Refining a minibinder against a putative bacterial antitoxin

The starting design was a helical minibinder of 93 residues that rested its second and third helices against the target, a putative toxin-antitoxin system antitoxin component (TIGR02293 family) from Gammaproteobacteria.

Target sequence: MATKYSIEPDAKLASLAKDMFHGDDEGARRWLKSPARQFNGESPVEHAQTEQGAREVEALIGRIRHGVLS

Starting design: PSNLSLKEILKLIKIIEKIIKKVQKILKKAKKILPKSKQVKRFIKNMKAQKVAVKDIKEMSEEELKLIFPVFLKNFLKNVERIFRFIEKKILN

Predicted structure:
């Protein structure tokens, strides 16, 4: 049984975070698995386990990424 | 660059907030000059998102900030550069 501390981001979330980090997959994954104050101590990947939580994480990524797209 | 202290990050955030206000004023004027420009509308939307991102960043812990702030700063500076390049080409020429 997988615990929430072993949760891996799905392909969509991993890709979005990697793009935000300019291709730095290691940094992106570190962030995705780090406790976040705005998610009440859940990591982004943990928070994204619900549909609403996933939308909130993606919205945060979108706000931080804005203007980098070609 | 990547080894900014929390104190330096907080100082830069205040500067970024001031720059956002100035850029938003410039974009307001640009919209009056080019009211149908899709690019001006996109810049306005992008700058609003960056303003909200500053609020997100202010709520982050020091550890979160050290991961996210360099990424945010790079995106923000690139946004501002694109806006001023557009203004130079489309309005000042």
């Amino acid at each position: 049984m997988a615990t929430k501390y072993s949760i891996e981001p799905d392909a969509k979330l991993a890709s979005l975070a990697k793009d935000m980090f300019h291709g730095d997959d290691e940094g992106a994954r570190r962030w995705l698995k780090s406790p976040a104050r705005q998610f009440n101590g859940e990591s982004p990947v943990e928070h994204a386990q619900t549909e609403q939580g996933a939308r909130e994480v993606e919205a945060l990524i979108g706000r931080i990424r804005h203007g980098v797209l070609s | 660059p990547s080894n900014l202290s929390l104190k330096e990050i907080l100082k830069l955030i205040k500067i970024i907030e001031k720059i956002i206000k100035k850029v938003q004023k410039i974009l307001k004027k640009a919209k009056k000059i080019l009211p149908k420009s899709k690019q001006v509308k996109r810049f306005i939307k992008n700058m609003k998102a960056q303003k909200v991102a500053v609020k997100d960043i202010k709520e982050m812990s020091e550890e979160e900030l050290k991961l996210i702030f360099p990424v945010f700063l790079k995106n923000f500076l690139k946004n501002v550069e694109r806006i001023f390049r557009f203004i130079e080409k489309k309005i000042l020429n």

Every structure and every effect on binding described here came from a computer model, and none was measured.

Along binder helix 2, Asn46, Ala49, Val52 and Ala53 lay against the target's Arg63, His66 and Gly67, while Asp56 touched target Leu60 and formed a salt bridge with target Arg63. On helix 3, Leu67, Ile68 and Val71 covered a largely hydrophobic patch made of the target's Met20, Phe21, Arg30, Trp31 and Ile64. To either side, the binder's Glu64 hydrogen-bonded to the backbone of target Arg37, and its Asn75 to target His22 and the backbone of target Ile64. All mutations below were made in the binder, each variant building on the best design so far.

1. Alanine 53 to leucine, together with valine 71 to histidine, scored far below the starting design. Ala53 had rested on target Arg63, and Val71 on target Met20 and Phe21. The model could not place the variant reliably, so its contacts were unknown. Crowding by leucine or a polar histidine on a hydrophobic surface could have been responsible.

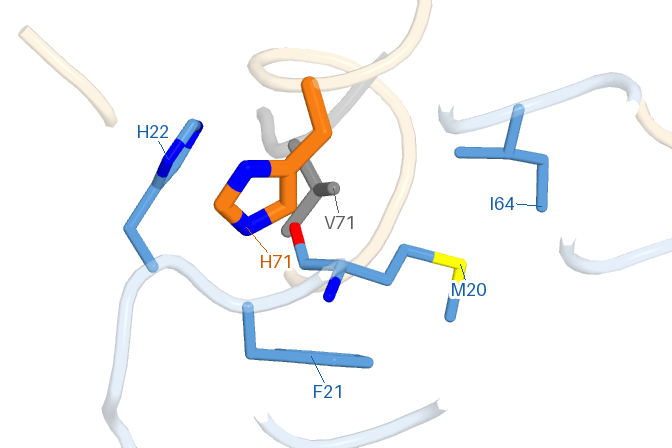
Valine 71 to histidine, with the old side chain in gray, the new one in orange, and target Met20, Phe21, His22 and Ile64 in blue. These views use one predicted model apiece and draw its polar contacts as dashes; the discussion ignores those that don't recur across predictions.

2. Glutamate 64 to glutamine was predicted to boost binding and was carried forward. Glutamate had touched target Ala36 and bonded to the backbone of target Arg37. Glutamine bonded instead to the backbone of target Trp31 and nestled against the target's Trp31, Ser34 and Ala36. An amide can donate a hydrogen bond to a backbone carbonyl, which a carboxylate cannot, and this probably suited the site. Nearby, binder Ser61 gained a bond to the backbone of target Pro35.

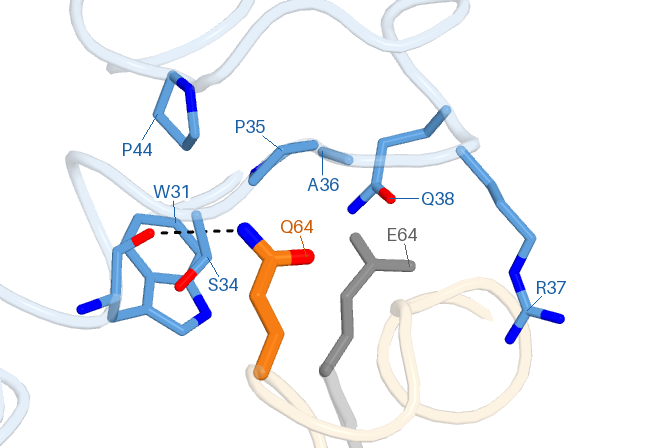
Glutamate 64 to glutamine beside target Trp31, Ser34, Pro35, Ala36 and Arg37.

3. Aspartate 56 to glutamate and glutamate 63 to arginine gave a variant far less likely to bind, by the model. Both original residues had formed salt bridges, Asp56 with target Arg63 and Glu63 with target Arg30. No dependable arrangement of the complex emerged. Disturbed charge pairing was a plausible cause, but neither mutation could be singled out.

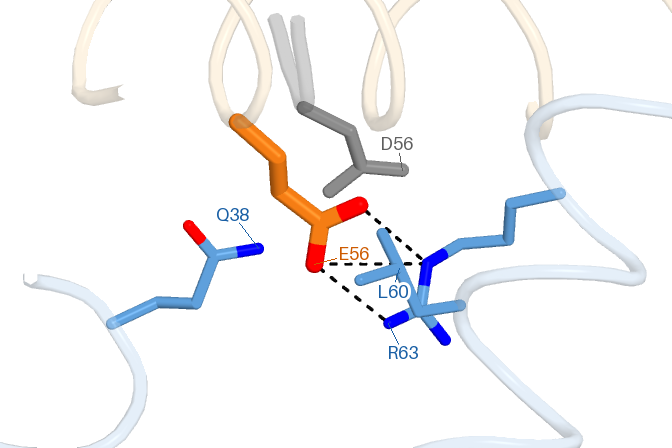
Aspartate 56 to glutamate near target Gln38, Leu60 and Arg63.

4. With methionine 60 to isoleucine and asparagine 79 to glutamine, predicted affinity decreased sharply. Met60, in the loop between the two contacting helices, had leaned on target Trp31, and Asn79 had bonded to the backbone of target Gly67. The variant's position on the target was too uncertain for contacts to explain the loss.

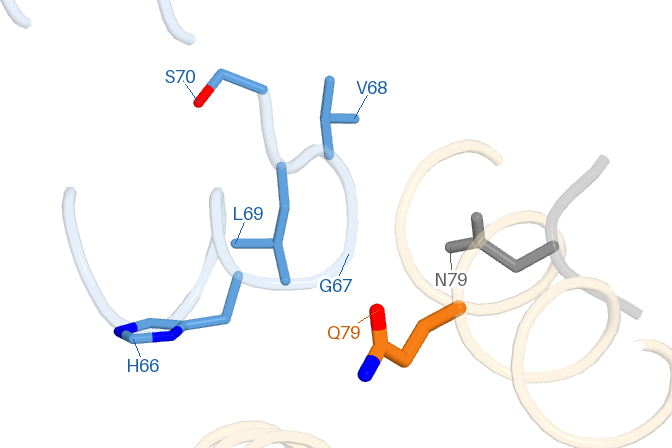
Asparagine 79 to glutamine alongside the target stretch from His66 to Ser70.

5. Glutamate 59 to lysine, paired with leucine 67 to phenylalanine, was far inferior by the score. Glu59 had only grazed target Arg37 and Gln38, and lysine settled against the latter. Phenylalanine kept leucine's contacts with target Phe21 and Arg30 but exchanged target Trp31 for Gly27. A positive charge near target Arg37 may have been unfavorable, although its effect could not be separated from the ring's.

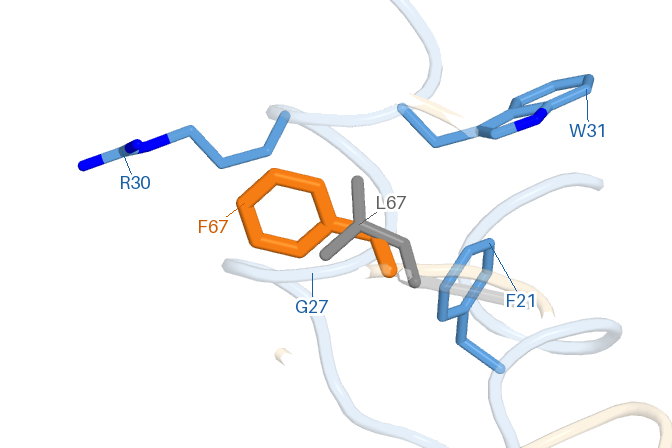
Leucine 67 to phenylalanine among target Phe21, Gly27, Arg30 and Trp31.

6. Glutamine 50 to methionine and asparagine 75 to glutamine scored above the best design so far, and both were kept. Met50 stayed against target Gly67 without glutamine's backbone hydrogen bond, and Gln75 stayed against target Val68 without asparagine's bond to target His22. Binder Asp56 also reached target Ile64. Better packing may have outweighed the lost bonds, since polar groups must give up water to pair at an interface.

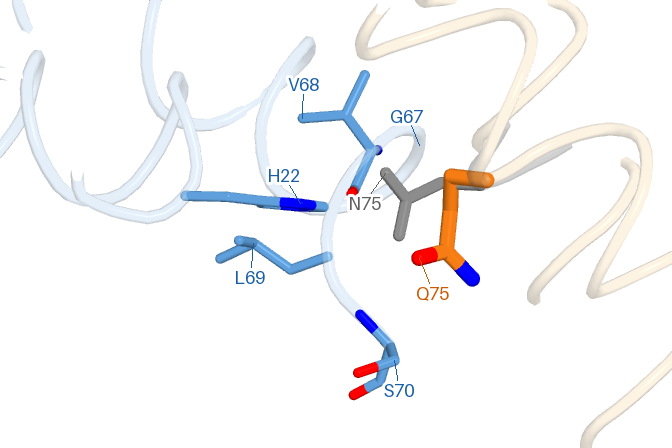
Asparagine 75 to glutamine with target His22, Gly67 and Val68.

7. Leucine 67 to valine was predicted to diminish binding. Valine touched the same target residues, Phe21, Arg30 and Trp31, but its shorter side chain probably filled the space less well. Elsewhere, binder Gln64 lost a bond to the backbone of target Ser34, while binder Ile68 gained contact with target Ile64.

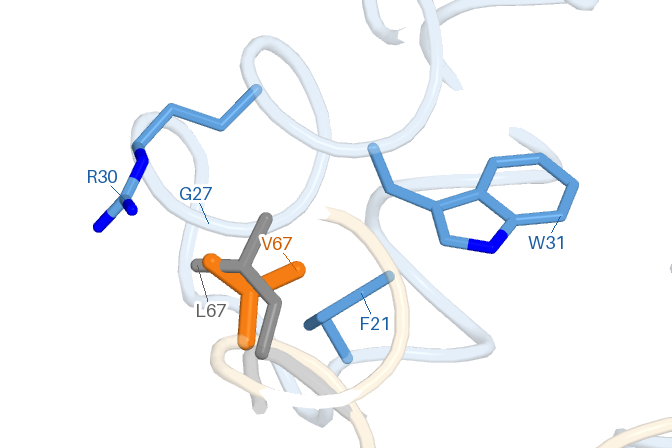
Leucine 67 to valine facing target Phe21, Gly27, Arg30 and Trp31.

8. After asparagine 46 to glutamate and isoleucine 68 to phenylalanine, predicted affinity increased, making this the best design so far. Asn46 had no longer held a consistent contact, whereas Glu46 met target Ser70. Phe68 retained target Met20 and Phe21 and also reached target Ile64, suggesting that the larger ring spanned the hydrophobic patch more fully. Binder Val71 gained target Phe21 and binder Ala53 gained target Gly67, though binder Val52 and Gln64 lost some contacts. Either mutation could have contributed.

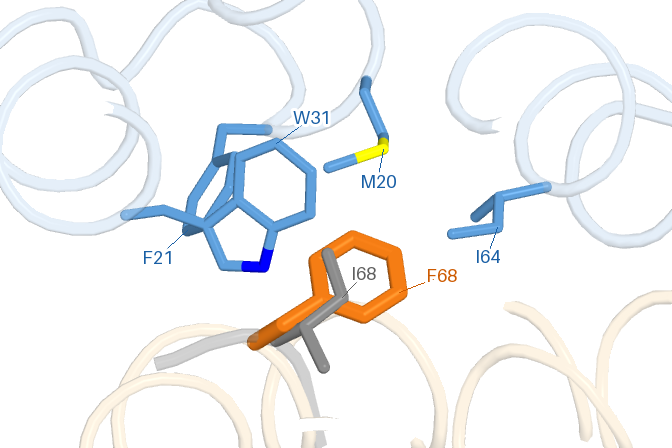
Isoleucine 68 to phenylalanine amid target Met20, Phe21, Trp31 and Ile64.

9. Methionine 50 to lysine with methionine 60 to phenylalanine left predicted affinity essentially unchanged, and neither was adopted. Lys50 remained on target Gly67 and added a bond to its backbone, while Phe60 kept target Trp31 and added target Ile64. Binder Ser61 switched its hydrogen bond from target Pro35 to Ser34. The extra contacts brought no net predicted gain.

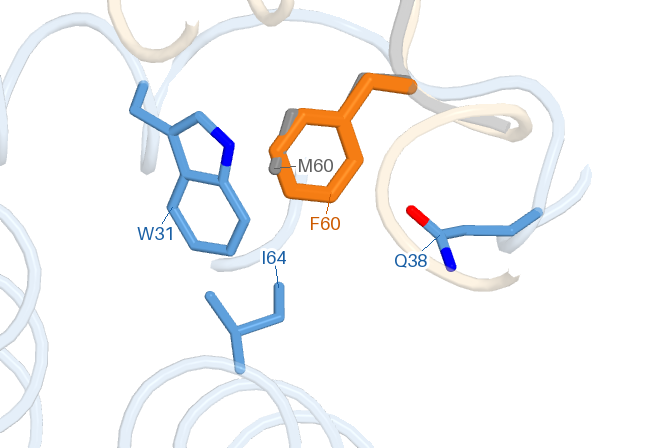
Methionine 60 to phenylalanine near target Trp31, Gln38 and Ile64.

10. Alanine 53 to phenylalanine and phenylalanine 72 to tyrosine scored far below the best design so far. Position 72 touched target Val68 with either ring. Phe53, however, left alanine's spot on target Gly67 for target Ile64 and Val68. On the same binder helix, Ala49 lost target His66 and Asp56 lost target Ile64, as though the added bulk had wedged the helix away.

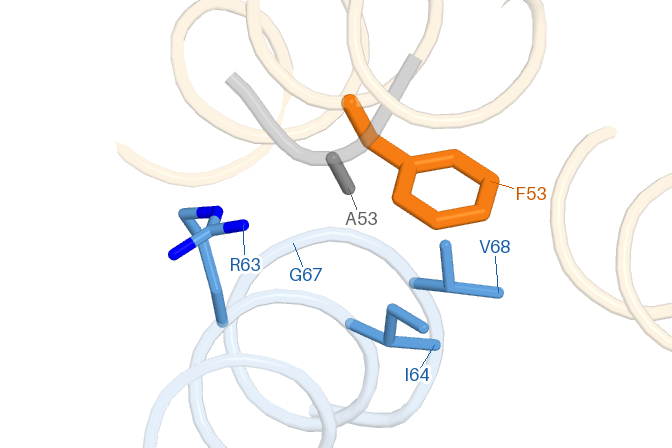
Alanine 53 to phenylalanine opposite target Arg63, Ile64, Gly67 and Val68.

11. Alanine 53 to tyrosine, made alone, was predicted to diminish binding greatly. Tyrosine kept target Gly67 and reached target Ile64 and Val68, but the binder's Ala49, Met50 and Asp56 lost the target's His66, Gly67 and Ile64, respectively. This variant isolated position 53. Alanine opposite glycine lets helices approach closely, so a large side chain probably gained its own contacts at its neighbors' expense. The same reasoning fitted the earlier leucine and phenylalanine.

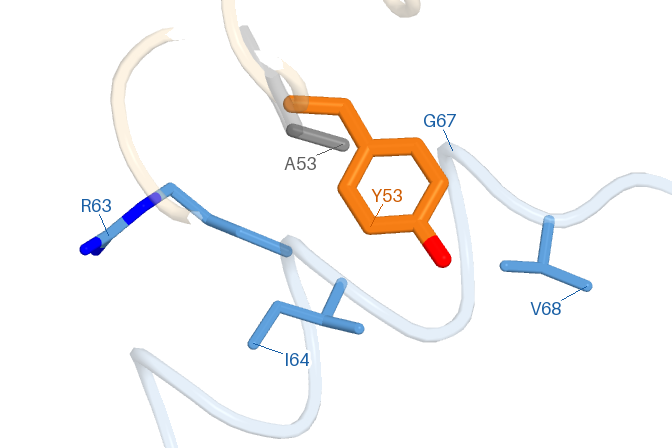
Alanine 53 to tyrosine with target Arg63, Ile64, Gly67 and Val68.

12. Glutamate 63 to isoleucine plus leucine 67 to phenylalanine was inferior by the score. Glu63 had hydrogen-bonded to target Ser34, which isoleucine hardly reached. Phe67 stayed on target Arg30 but moved from the target's Phe21 and Trp31 toward its Glu26 and Gly27. Either set of losses might have mattered, and phenylalanine 67 had again appeared only alongside another mutation.

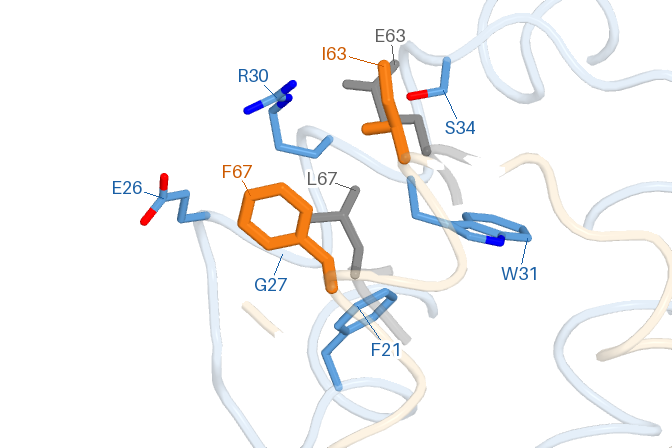
Leucine 67 to phenylalanine and glutamate 63 to isoleucine, with target Phe21, Glu26, Arg30, Trp31 and Ser34.

13. Methionine 50 to asparagine and asparagine 79 to threonine made the design less likely to bind, by the model. Asn50 replaced packing against target Gly67 with a bond to its backbone. Asn79 had bonded to the backbone of target Val68, whereas threonine found no lasting partner. Its shorter reach was a plausible cause, though the pair left this unproven.

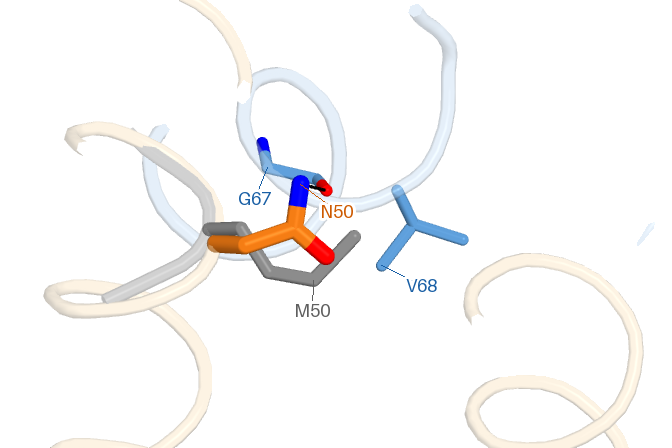
Methionine 50 to asparagine next to target Gly67 and Val68.

14. Methionine 50 to serine and glutamine 75 to serine scored about level with the best design so far and were not retained. Ser75 gave up target His22 but stayed on target Val68 and bonded to its backbone. Ser50 traded packing for a backbone bond at target Gly67, just as Asn50 had. That the trade was tolerated here pointed tentatively to threonine 79 as the previous variant's liability.

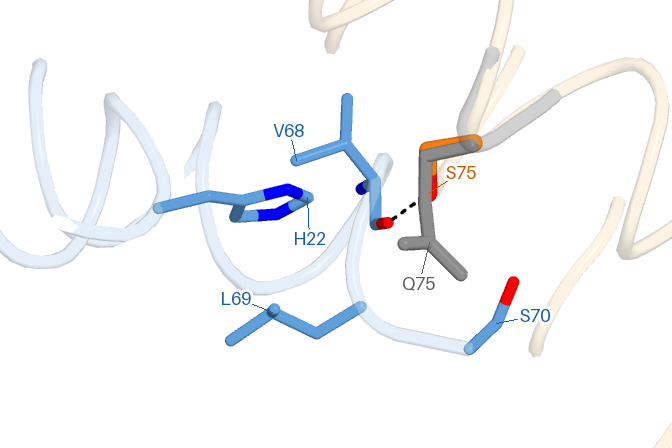
Glutamine 75 to serine near target His22, Val68, Leu69 and Ser70.

15. With aspartate 56 to leucine and phenylalanine 68 to isoleucine, predicted affinity decreased steeply. Leu56 lay against target Leu60, Arg63 and Ile64 but could not reproduce aspartate's salt bridge to the arginine. Ile68 kept target Met20 and Phe21 but fell short of target Ile64. New contacts from binder Ile57 and Gln64 did not compensate, suggesting that the charge pair, the ring or both were important.

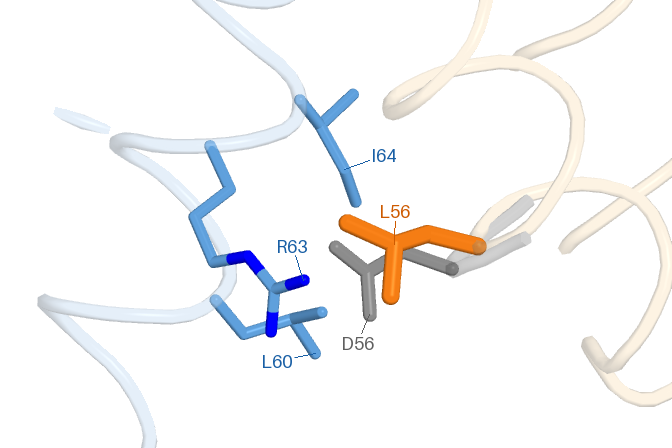
Aspartate 56 to leucine beside target Leu60, Arg63 and Ile64.

16. Glutamine 75 to asparagine, a return to the starting residue, made no appreciable difference to predicted binding, so glutamine stayed. Asparagine still touched target His22 and Val68 and regained its bond to the histidine, while binder Val71 lost target Phe21 and His22. These changes may have canceled out. At least in this background, glutamine was not essential.

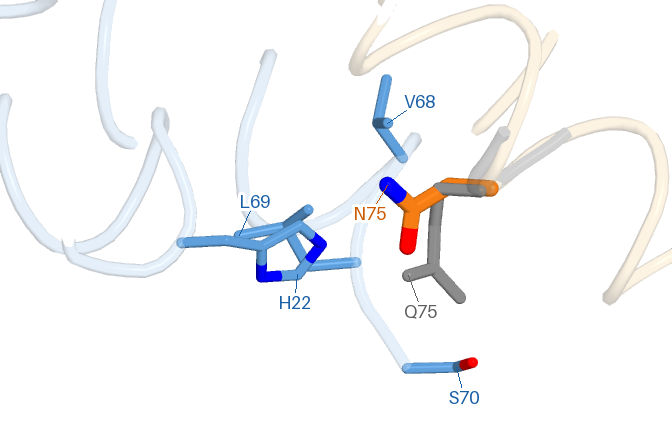
Glutamine 75 to asparagine with target His22, Val68, Leu69 and Ser70.

17. Glutamate 46 to serine together with glutamate 63 to lysine was roughly equivalent by the score and was set aside. Ser46 only brushed target Ser70, where glutamate had rested, and Lys63 lay against target Ser34 without the former hydrogen bond. Neither glutamate seemed essential, which indirectly favored Phe68 as the source of the gain in variant 8.

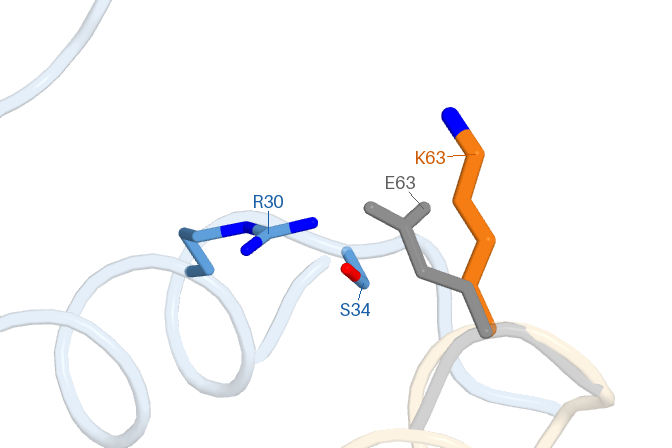
Glutamate 63 to lysine near target Arg30 and Ser34.

18. Glutamate 59 to aspartate was about as likely to bind, by the model, and was not carried forward. The shorter side chain lost the salt bridge that Glu59 had by then formed with target Arg37, yet kept the negative charge. That bridge apparently contributed little, although reversing the charge, as in variant 5, might still have been costly.

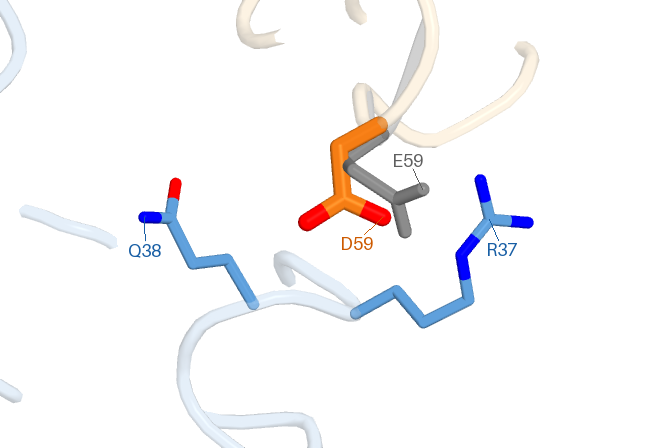
Glutamate 59 to aspartate beside target Arg37 and Gln38.

19. Methionine 50 to leucine and leucine 67 to tyrosine scored on a par with the best design so far, which stayed in place. Leu50 kept target Gly67 and added target Val68. Tyr67 left target Phe21 and Trp31 for target Glu26 and Gly27, as phenylalanine had in variant 12, but also hydrogen-bonded to target Glu26 and Arg30. Those bonds, or the extra packing at position 50, may have offset the lost contacts, which included hydrogen bonds from binder Ser61 and Glu63.

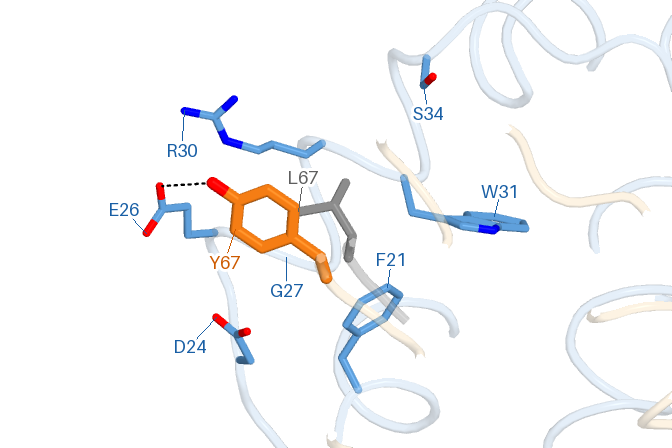
Leucine 67 to tyrosine among target Phe21, Glu26, Gly27, Arg30 and Trp31.

The best design overall was variant 8, which scored far above the start and had a confidently predicted interface. It carried asparagine 46 to glutamate, glutamine 50 to methionine, glutamate 64 to glutamine, isoleucine 68 to phenylalanine and asparagine 75 to glutamine.

Final design: PSNLSLKEILKLIKIIEKIIKKVQKILKKAKKILPKSKQVKRFIKEMKAMKVAVKDIKEMSEEQLKLFFPVFLKQFLKNVERIFRFIEKKILN

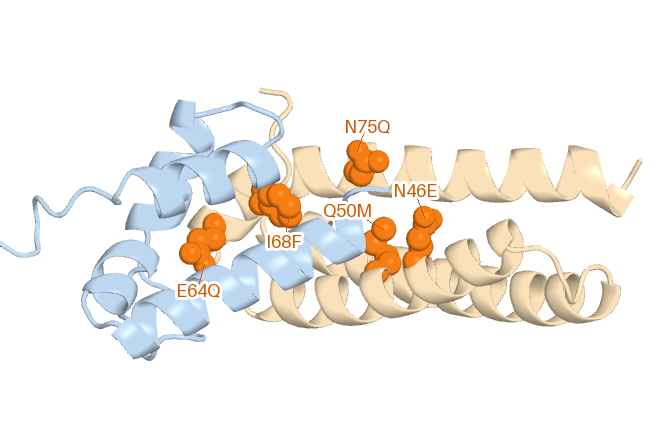
The final complex, with the target in pale blue, the binder in pale orange and side chains that differ from the start as orange spheres.

On binder helix 3, the predictions favored hydrophobic cover for the target's Met20, Phe21, Trp31 and Ile64, supplied by phenylalanine at 68 and leucine at 67. Valine at 67 was disfavored, phenylalanine there appeared only in lower-scoring pairs, and tyrosine was tolerated in the one pair tried. The clearest single gain came from glutamine at 64, a neutral amide able to bond to the backbone of target Trp31.

On binder helix 2, the predictions favored a small residue, alanine, at 53 opposite target Gly67. They also supported aspartate at 56 facing target Arg63 and, back on helix 3, asparagine at 79 reaching the target backbone, although both conclusions rested on paired mutations. Binder positions 46, 50, 63 and 75 accepted varied side chains, and 59 accepted either acid. By the model, the main things to avoid were bulk at 53, shortening leucine 67, and probably disturbing the salt bridge at 56 or removing the ring at 68.